Side-chain edits in a nanobody directed at the XerC core-binding domain

A largely helical surface that mixes charged, polar and nonpolar side chains poses a problem of placement, because a binder must cover the nonpolar atoms without stripping water from charges it cannot pair. The site considered here was such a surface, on the core-binding domain of the tyrosine recombinase XerC from Lacticaseibacillus paracasei. The binder was a 124-residue nanobody.

Target sequence: MKPIAAFQEYLEVERQYSPETVTAYLSDLQEFQAFLKANGGFTDFRHVDDLDVQTYLTDLNKQDLARTSIARKISSLRSFYRYLT

Starting nanobody sequence: EVQLVESGGGVVQPGRSLRLSCAASGFTFILYYMHWVRQAPGKGLEWIGNIDVLGNTNYNPSLKSLVTISRDDSTNTLYLQMNSLRAEDTAIYYCARTRLIVLSSSVLERLDYWGKGTLVTVSS

A model of the two together, with the target as the first chain:
Amino acid sequence: MKPIAAFQEYLEVERQYSPETVTAYLSDLQEFQAFLKANGGFTDFRHVDDLDVQTYLTDLNKQDLARTSIARKISSLRSFYRYLT
Amino acid sequence: EVQLVESGGGVVQPGRSLRLSCAASGFTFILYYMHWVRQAPGKGLEWIGNIDVLGNTNYNPSLKSLVTISRDDSTNTLYLQMNSLRAEDTAIYYCARTRLIVLSSSVLERLDYWGKGTLVTVSS
């Protein structure tokens, strides 16, 4: 099972998040993965480091996104990496 | 270079209030959860609380009634307001930055950069 699909199941079954929250979190992770692929290649979420995440979030901050959107993206990444541990 | 510099410590009488500051530089402060941690003499580290990027706070339940954490993103400054101070609140107070990716269940293990601390002594 791909990590994102496994995470979806975790959010739905164990955390019982709303469909809207689950959809938003999965979209955030797909966007993050796409960024990593575009900017140095992606091999495995477990090999991502804090600098990769900081680079991504700094890029988003420069795109004039609403603060609540950036905060949600931070929450989804933190939730995902907590799940992976 | 990431730097966190605490200030505002000193000697204070029991029952008084004190506000500590933490000046942050060398990173994009507004993107990070920030924490306060303290260490009383001869004791281990005690997590006080944190604040997220929107200003929402979480506190150690044992300290919740005594502390308020806030942040000013325009000045890259983290604050700790402490009220009704007691002798057992004597400690070195640290601000710390959380890792963006959490690979540990322990809060203290998730903190990658720490200030040098500021000493608060509560004494009559």

All structures and binding outcomes described here were computed, and none was measured at the bench. Residues were numbered sequentially along each chain, not by an antibody convention. Each round made one edit to the template, meaning the best design up to that point.

1. The first edit, F27I, replaced a CDR1 phenylalanine that only grazed target Gln54. Predicted binding was essentially unchanged, and the starting design remained the template. Ile27 had no stable contact with the target, while a salt bridge appeared elsewhere, between binder framework Asp73 and target Arg67. The aromatic ring had probably contributed little to the interface.

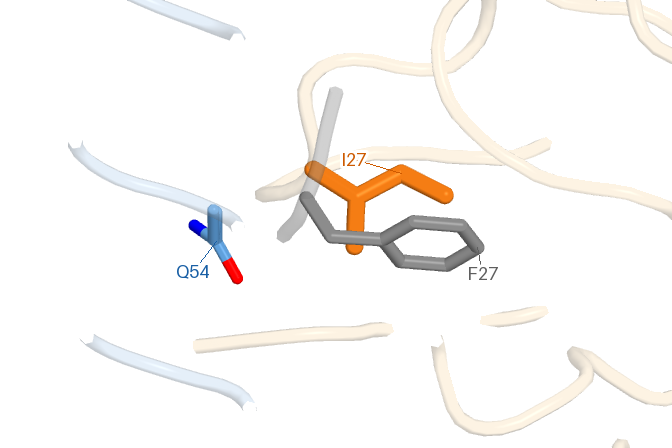
F27I is shown with the old side chain in gray, the new one in orange and target Gln54 in blue. The close-ups each come from a single predicted structure, whose polar contacts are dashed; the description keeps to bonds found in a majority of the models.

2. In CDR1, I30Y changed an isoleucine that lay against target Arg67 and hydrogen-bonded to it through the backbone. The variant was predicted to bind worse and was set aside. Its pose was too uncertain for contacts to be read, although one possibility was that the larger ring did not fit beside the arginine.

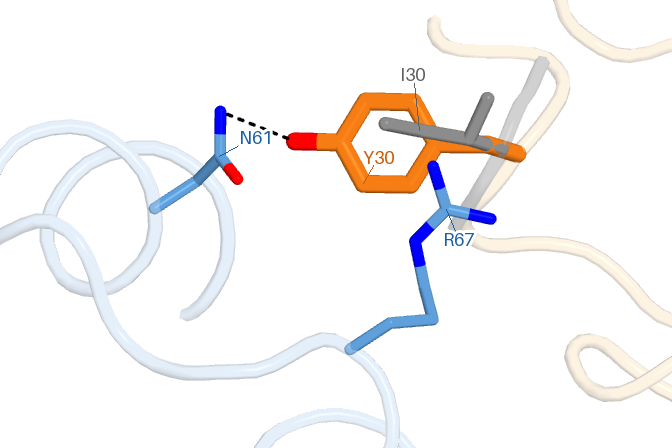
I30Y is shown with target Asn61 and Arg67.

3. I101G removed a CDR3 side chain that nestled among target Val48, Asp49, Val53 and Tyr81, at a residue whose backbone hydrogen-bonded to target Asp50. This edit was computed to be strongly unfavorable, and Ile101 was kept. No reliable complex emerged. Glycine presumably left the largely nonpolar patch uncovered and may also have loosened the loop.

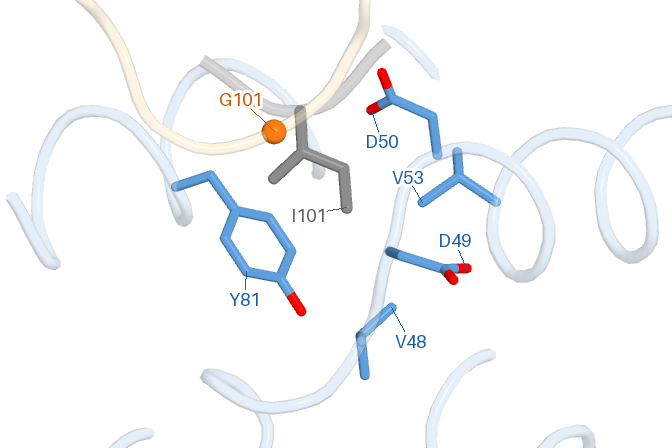
I101G is shown with target Val48, Asp49, Asp50, Val53 and Tyr81.

4. V102F enlarged a CDR3 valine that had only glancing contact with target Arg78, Tyr81, Arg82 and Thr85. The variant was predicted to bind better and became the template. Phe102 rested against target Arg78, and the broad contact that a ring can offer an arginine plausibly accounted for the gain. Elsewhere in the binder, the Thr28 backbone hydrogen-bonded to target Gln54, while Tyr32 gained a hydrogen bond and Leu100 gained packing, both with target Asp50.

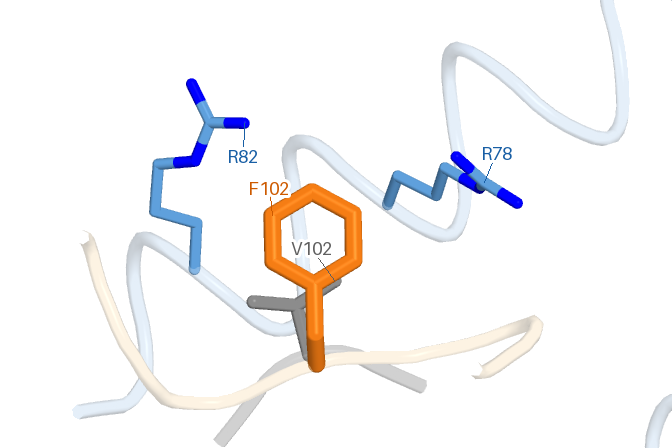
V102F is shown beside target Arg78 and Arg82.

5. L31F put an aromatic ring in place of a CDR1 leucine that touched target Leu57. The edit was computed to be about neutral and was not carried forward. Phe31 reached target Leu57, Thr58, Asn61 and Ile70, but the binder lost the hydrogen bonds acquired in round 4, and its Leu103 left target Thr85. These losses may have offset the wider packing.

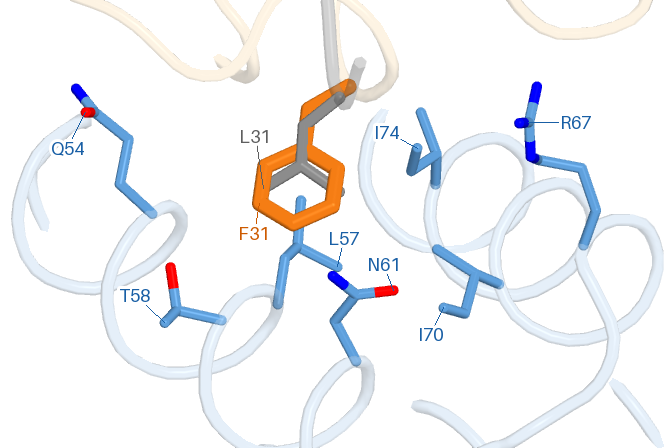
L31F is shown with target residues including Leu57, Thr58, Asn61 and Ile70.

6. In CDR3, L103Y exchanged a leucine lying against target Tyr81 and Thr85 for tyrosine. The variant was predicted to bind about as well as the template, which was retained. Tyr103 met the same partners, and binder Leu31 additionally touched target Thr58. The ring and hydroxyl apparently offered little that leucine had not already supplied.

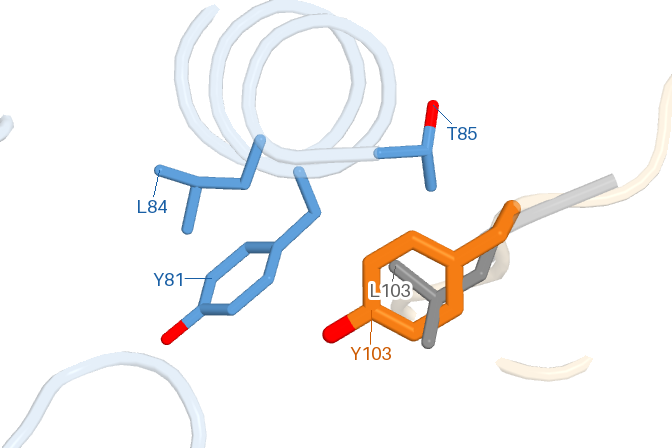
L103Y is shown with target Tyr81, Leu84 and Thr85.

7. R110W replaced a CDR3 arginine whose positive charge sat near that of target Arg82. Predicted binding hardly moved, so Arg110 stayed. Trp110 merely brushed target Arg82, and binder Leu31 again picked up target Thr58. Any repulsion between the arginines was probably mild, perhaps screened by water, and the indole found little surface to cover.

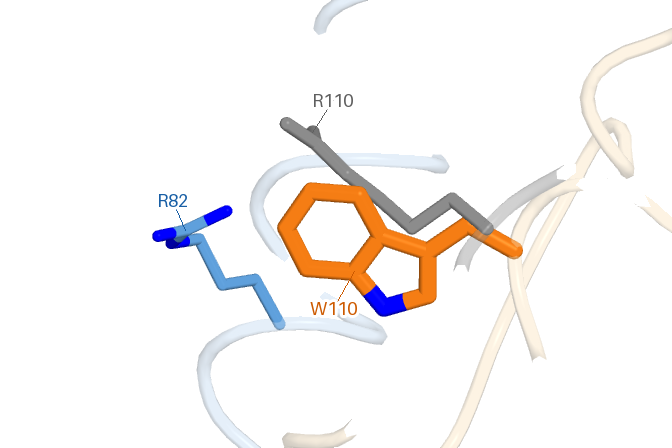
R110W is shown beside target Arg82.

8. L54E introduced a carboxylate in CDR2, where leucine had contacted target Arg67, Thr68 and Ala71. The result was a far poorer predicted binder and was dropped. The complex could not be modelled with confidence. Although the nearby arginine might have offered a salt bridge, the loss of nonpolar packing and the cost of partly burying a charge likely mattered more.

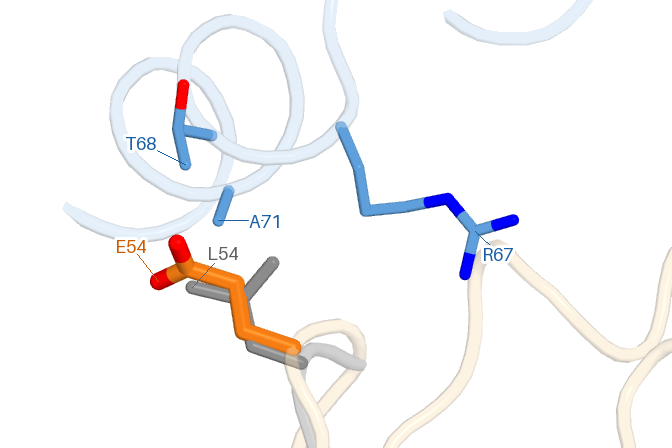
L54E is shown with target Arg67, Thr68 and Ala71.

9. T98E introduced a carboxylate in CDR3, where threonine had scarcely reached target Arg78. The edit was predicted to improve binding and joined V102F in the template. Glu98 formed a salt bridge with that arginine, with no other change in contacts. The benefit probably came from pairing opposite charges at a position that had little packing to lose.

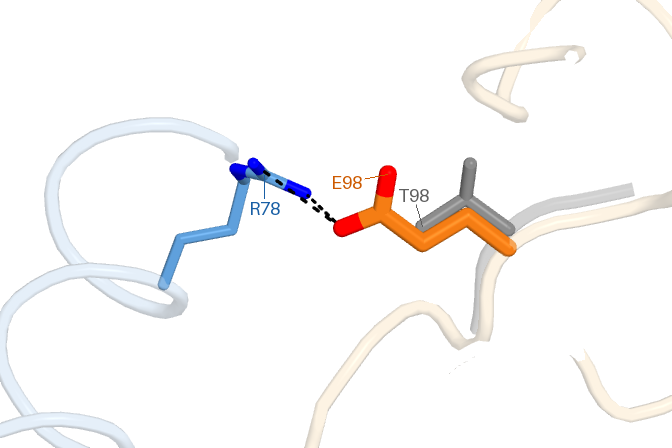
T98E is shown beside target Arg78.

10. Y33N shortened a CDR1 tyrosine that leaned on target Arg78. The computed effect on binding was negligible, and the template kept Tyr33. Asn33 made only faint contact with the arginine. Binder Thr28 engaged target Gln54 and Thr58, the binder's Arg99 backbone hydrogen-bonded to target Arg78, and binder Arg110 no longer lay near that like charge. These gains may have balanced the loss of the ring and of packing by binder Val53 on target Ile74 and binder Ile101 on target Val48.

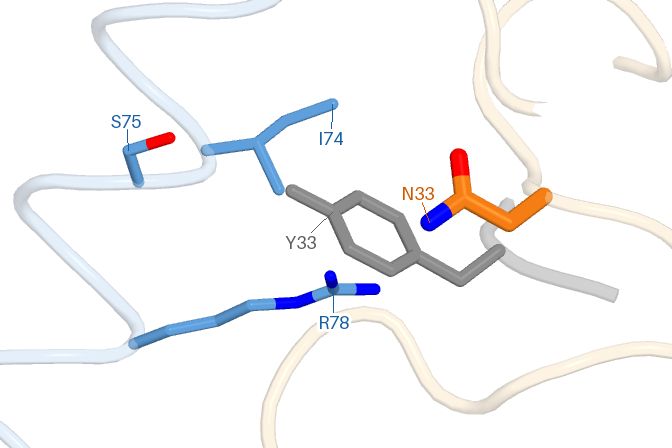
Y33N is shown with target Ile74, Ser75 and Arg78.

11. Y33D replaced the same tyrosine, still resting on target Arg78, with an acid. This variant was a comparable predicted binder and was not adopted. Asp33 formed a salt bridge with the arginine, which also gained hydrogen bonds to the backbones of binder Arg99 and Leu100 and was no longer near binder Arg110. Binder Thr28 hydrogen-bonded to target Thr58. With Glu98 already present, further polar contacts perhaps only repaid the lost aromatic packing.

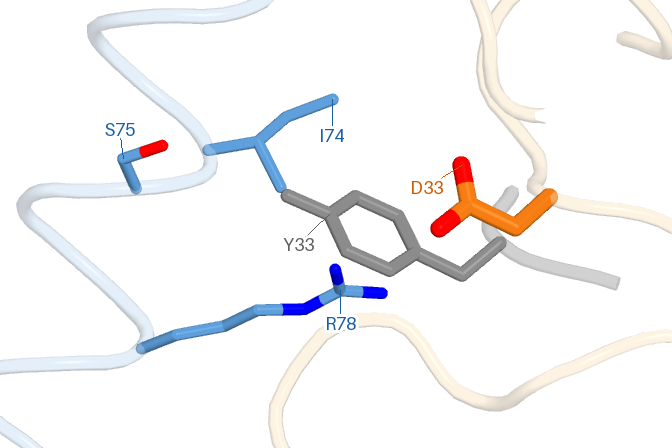
Y33D is shown with target Ile74, Ser75 and Arg78.

12. E98H substituted histidine for the CDR3 glutamate that was paired with target Arg78. The edit was predicted to impair binding severely, and Glu98 was retained. His98 still hydrogen-bonded to the arginine, but the salt bridge was gone. Histidine is mostly uncharged near neutral pH, which suggested that a hydrogen bond from a bulkier ring was no substitute for a negative charge.

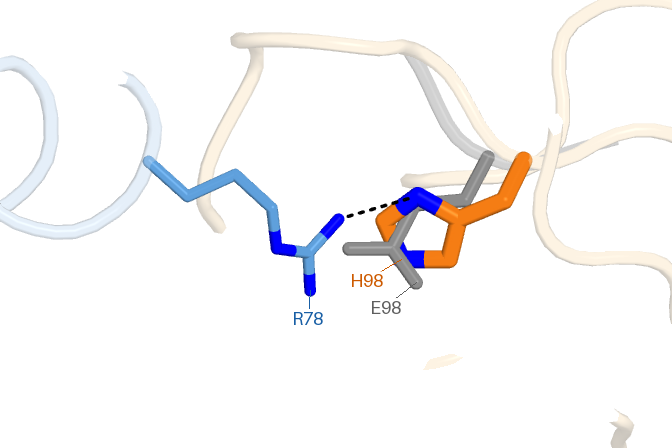
E98H is shown beside target Arg78.

13. E98D shortened the same glutamate, the salt-bridge partner of target Arg78, by one methylene group. Binding was predicted to stay about level, leaving the template as it was. Asp98 preserved the salt bridge, and the backbone of binder Arg99 added a hydrogen bond to the same arginine. Together with rounds 9 and 12, this implied that charge mattered more than length here.

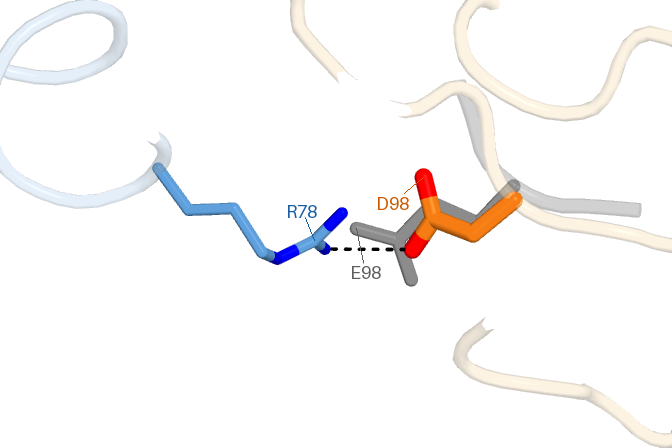
E98D is shown beside target Arg78.

14. L31F was made again, now in the presence of Glu98, at the CDR1 leucine touching target Leu57. It was predicted to boost binding and entered the template. Phe31 spread across target Leu57, Thr58 and Asn61, and no contacts were lost elsewhere. The absence of such losses may explain the contrast with round 5, whose template differed only at position 98.

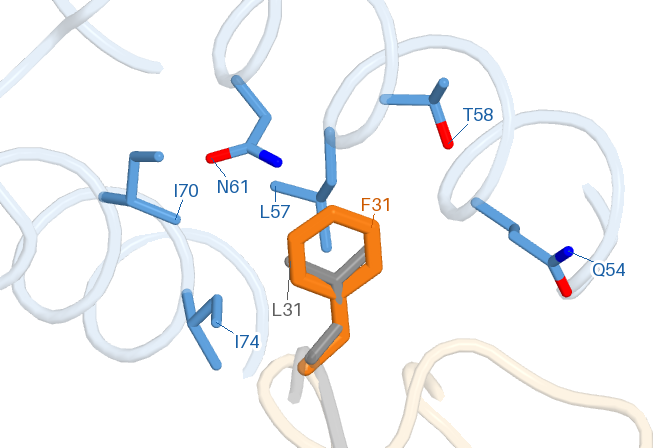
L31F is shown with target residues including Leu57, Thr58 and Asn61.

15. L100N placed an amide at a CDR3 leucine that fitted against target Asp50, Val53, Gln54 and Leu57 and made a backbone hydrogen bond to that aspartate. The edit was predicted to diminish binding and was discarded. Asn100 touched the target only loosely, and the backbones of binder residues 100 and 101 both lost their bonds to target Asp50. New hydrogen bonds, from binder Tyr32 to target Asp50 and between the binder's Arg99 backbone and target Arg78, apparently could not compensate.

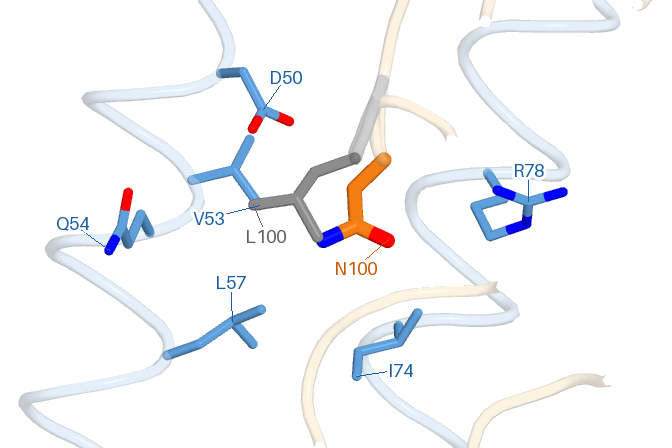
L100N is shown with target residues including Asp50, Val53, Gln54 and Leu57.

16. F31V trimmed the CDR1 phenylalanine that covered target Leu57, Thr58 and Asn61. The variant was predicted to bind much like the template, which kept Phe31. Val31 held on to target Leu57 alone, but binder Thr28 gained packing and a backbone hydrogen bond with target Gln54, plus a hydrogen bond to target Thr58. This nearby residue may have made up for the smaller side chain.

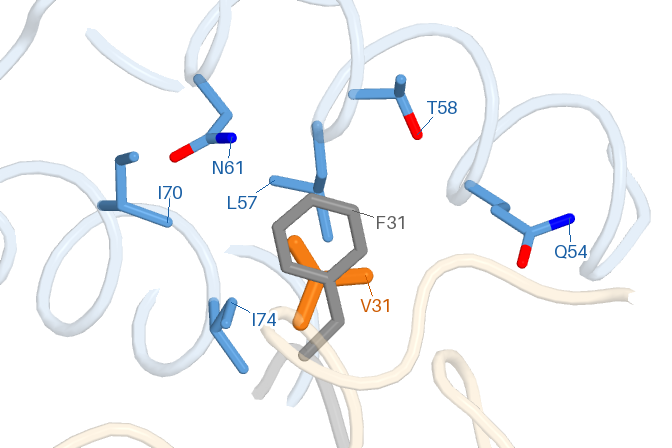
F31V is shown with target residues including Gln54, Leu57, Thr58 and Asn61.

17. I101S put a small polar residue where the CDR3 isoleucine lay among target Val48, Asp49, Val53 and Tyr81, its backbone bonded to target Asp50. The variant was predicted to bind far worse and was not kept. Ser101 retained the backbone bond, added a side-chain hydrogen bond to Asp50 and touched both aspartates, but lost the nonpolar partners. Binder Leu103 gained contact with target Arg46, while binder Tyr32 lost its bond to target Gln54. As with glycine, missing hydrophobic bulk was the likely cause.

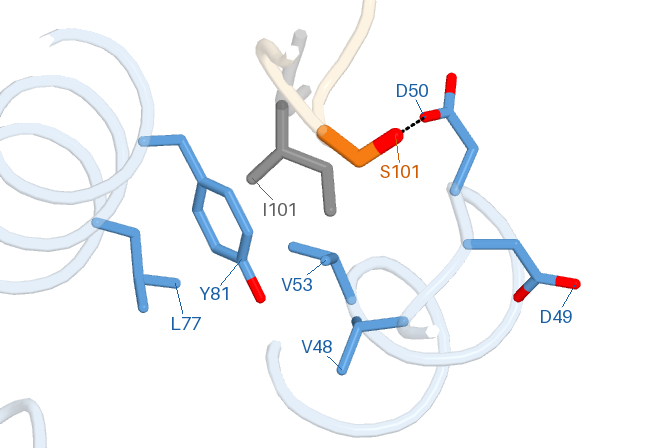
I101S is shown with target Val48, Asp49, Asp50, Val53, Leu77 and Tyr81.

18. L100R brought a positive charge to the CDR3 position where leucine contacted target Asp50, Val53, Gln54 and Leu57. The edit was computed to be highly unfavorable, so Leu100 remained. Arg100 kept much of the packing, formed a salt bridge with target Asp50, and hydrogen-bonded to that residue's backbone and to target Gln54. However, binder Ile101 lost its backbone bond to the aspartate, and CDR1 contacts shifted, with Tyr32 switching from target Gln54 to Asp50. Burying a large charged group and disturbing its neighbors probably cost more than the ion pair returned.

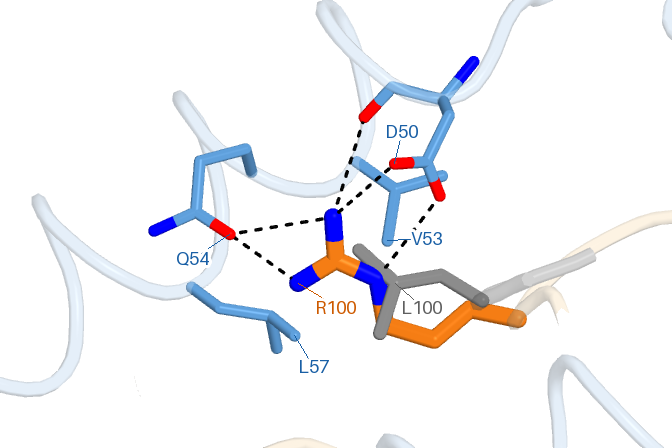
L100R is shown with target Asp50, Val53, Gln54 and Leu57.

19. Y33N was repeated on the template carrying Phe31, again removing the CDR1 ring that rested on target Arg78. This time the variant was a much poorer predicted binder, and Tyr33 stayed. Asn33 hardly reached the arginine, which gained a bond to the backbone of binder Arg99, and binder Val53 lost target Ile74. The Thr28 gains and relief of like charges seen in round 10 did not recur, but the contacts did not fully explain so large a difference.

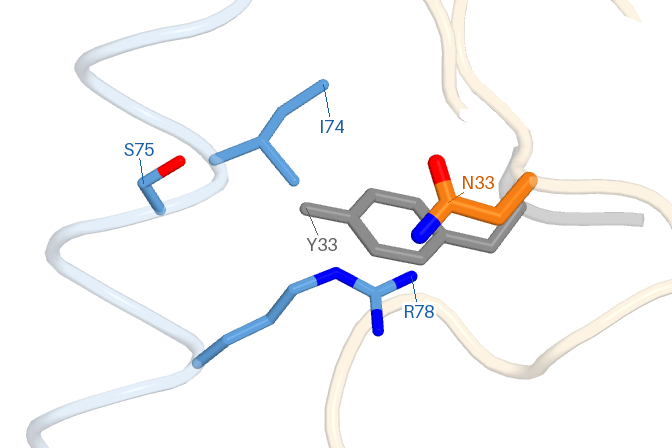
Y33N is shown with target Ile74, Ser75 and Arg78.

The best design overall was the template from round 14, which carried V102F, T98E and L31F. It was predicted to bind far better than the starting nanobody, and its interface was modelled with confidence.

Final nanobody sequence: EVQLVESGGGVVQPGRSLRLSCAASGFTFIFYYMHWVRQAPGKGLEWIGNIDVLGNTNYNPSLKSLVTISRDDSTNTLYLQMNSLRAEDTAIYYCARERLIFLSSSVLERLDYWGKGTLVTVSS

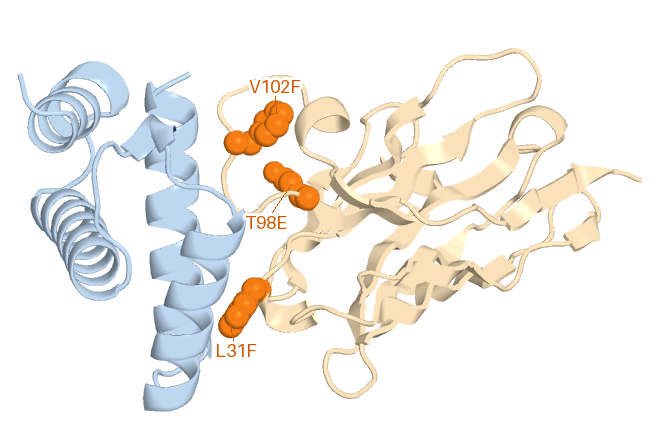
The final complex is shown with the target in pale blue, the binder in pale orange and the side chains that differ from the start as orange spheres.

Overall, the predictions favored a hydrophobic center in CDR3, with binder Leu100 against target Val53 and Leu57, binder Ile101 against target Val48, Val53 and Tyr81, and both backbones hydrogen-bonded to target Asp50. Around target Arg78 they favored an acid at binder position 98, either glutamate or aspartate, together with the rings of binder Phe102 and Tyr33. The tyrosine was replaceable in one template but important in the final one. At binder position 31, nonpolar side chains suited target Leu57, although the advantage of phenylalanine depended on context and valine did about as well. Near target Arg67, binder Ile30 and Leu54 were each preferred to the one alternative tried, whereas the edits at binder positions 27, 103 and 110 made little difference.

The predictions disfavored polar or charged residues at binder position 100, small or polar ones at 101, glutamate at 54, tyrosine at 30 and loss of the negative charge at 98. A new salt bridge improved predicted binding where it replaced a marginal contact, but not where it replaced a side chain that already packed against the target.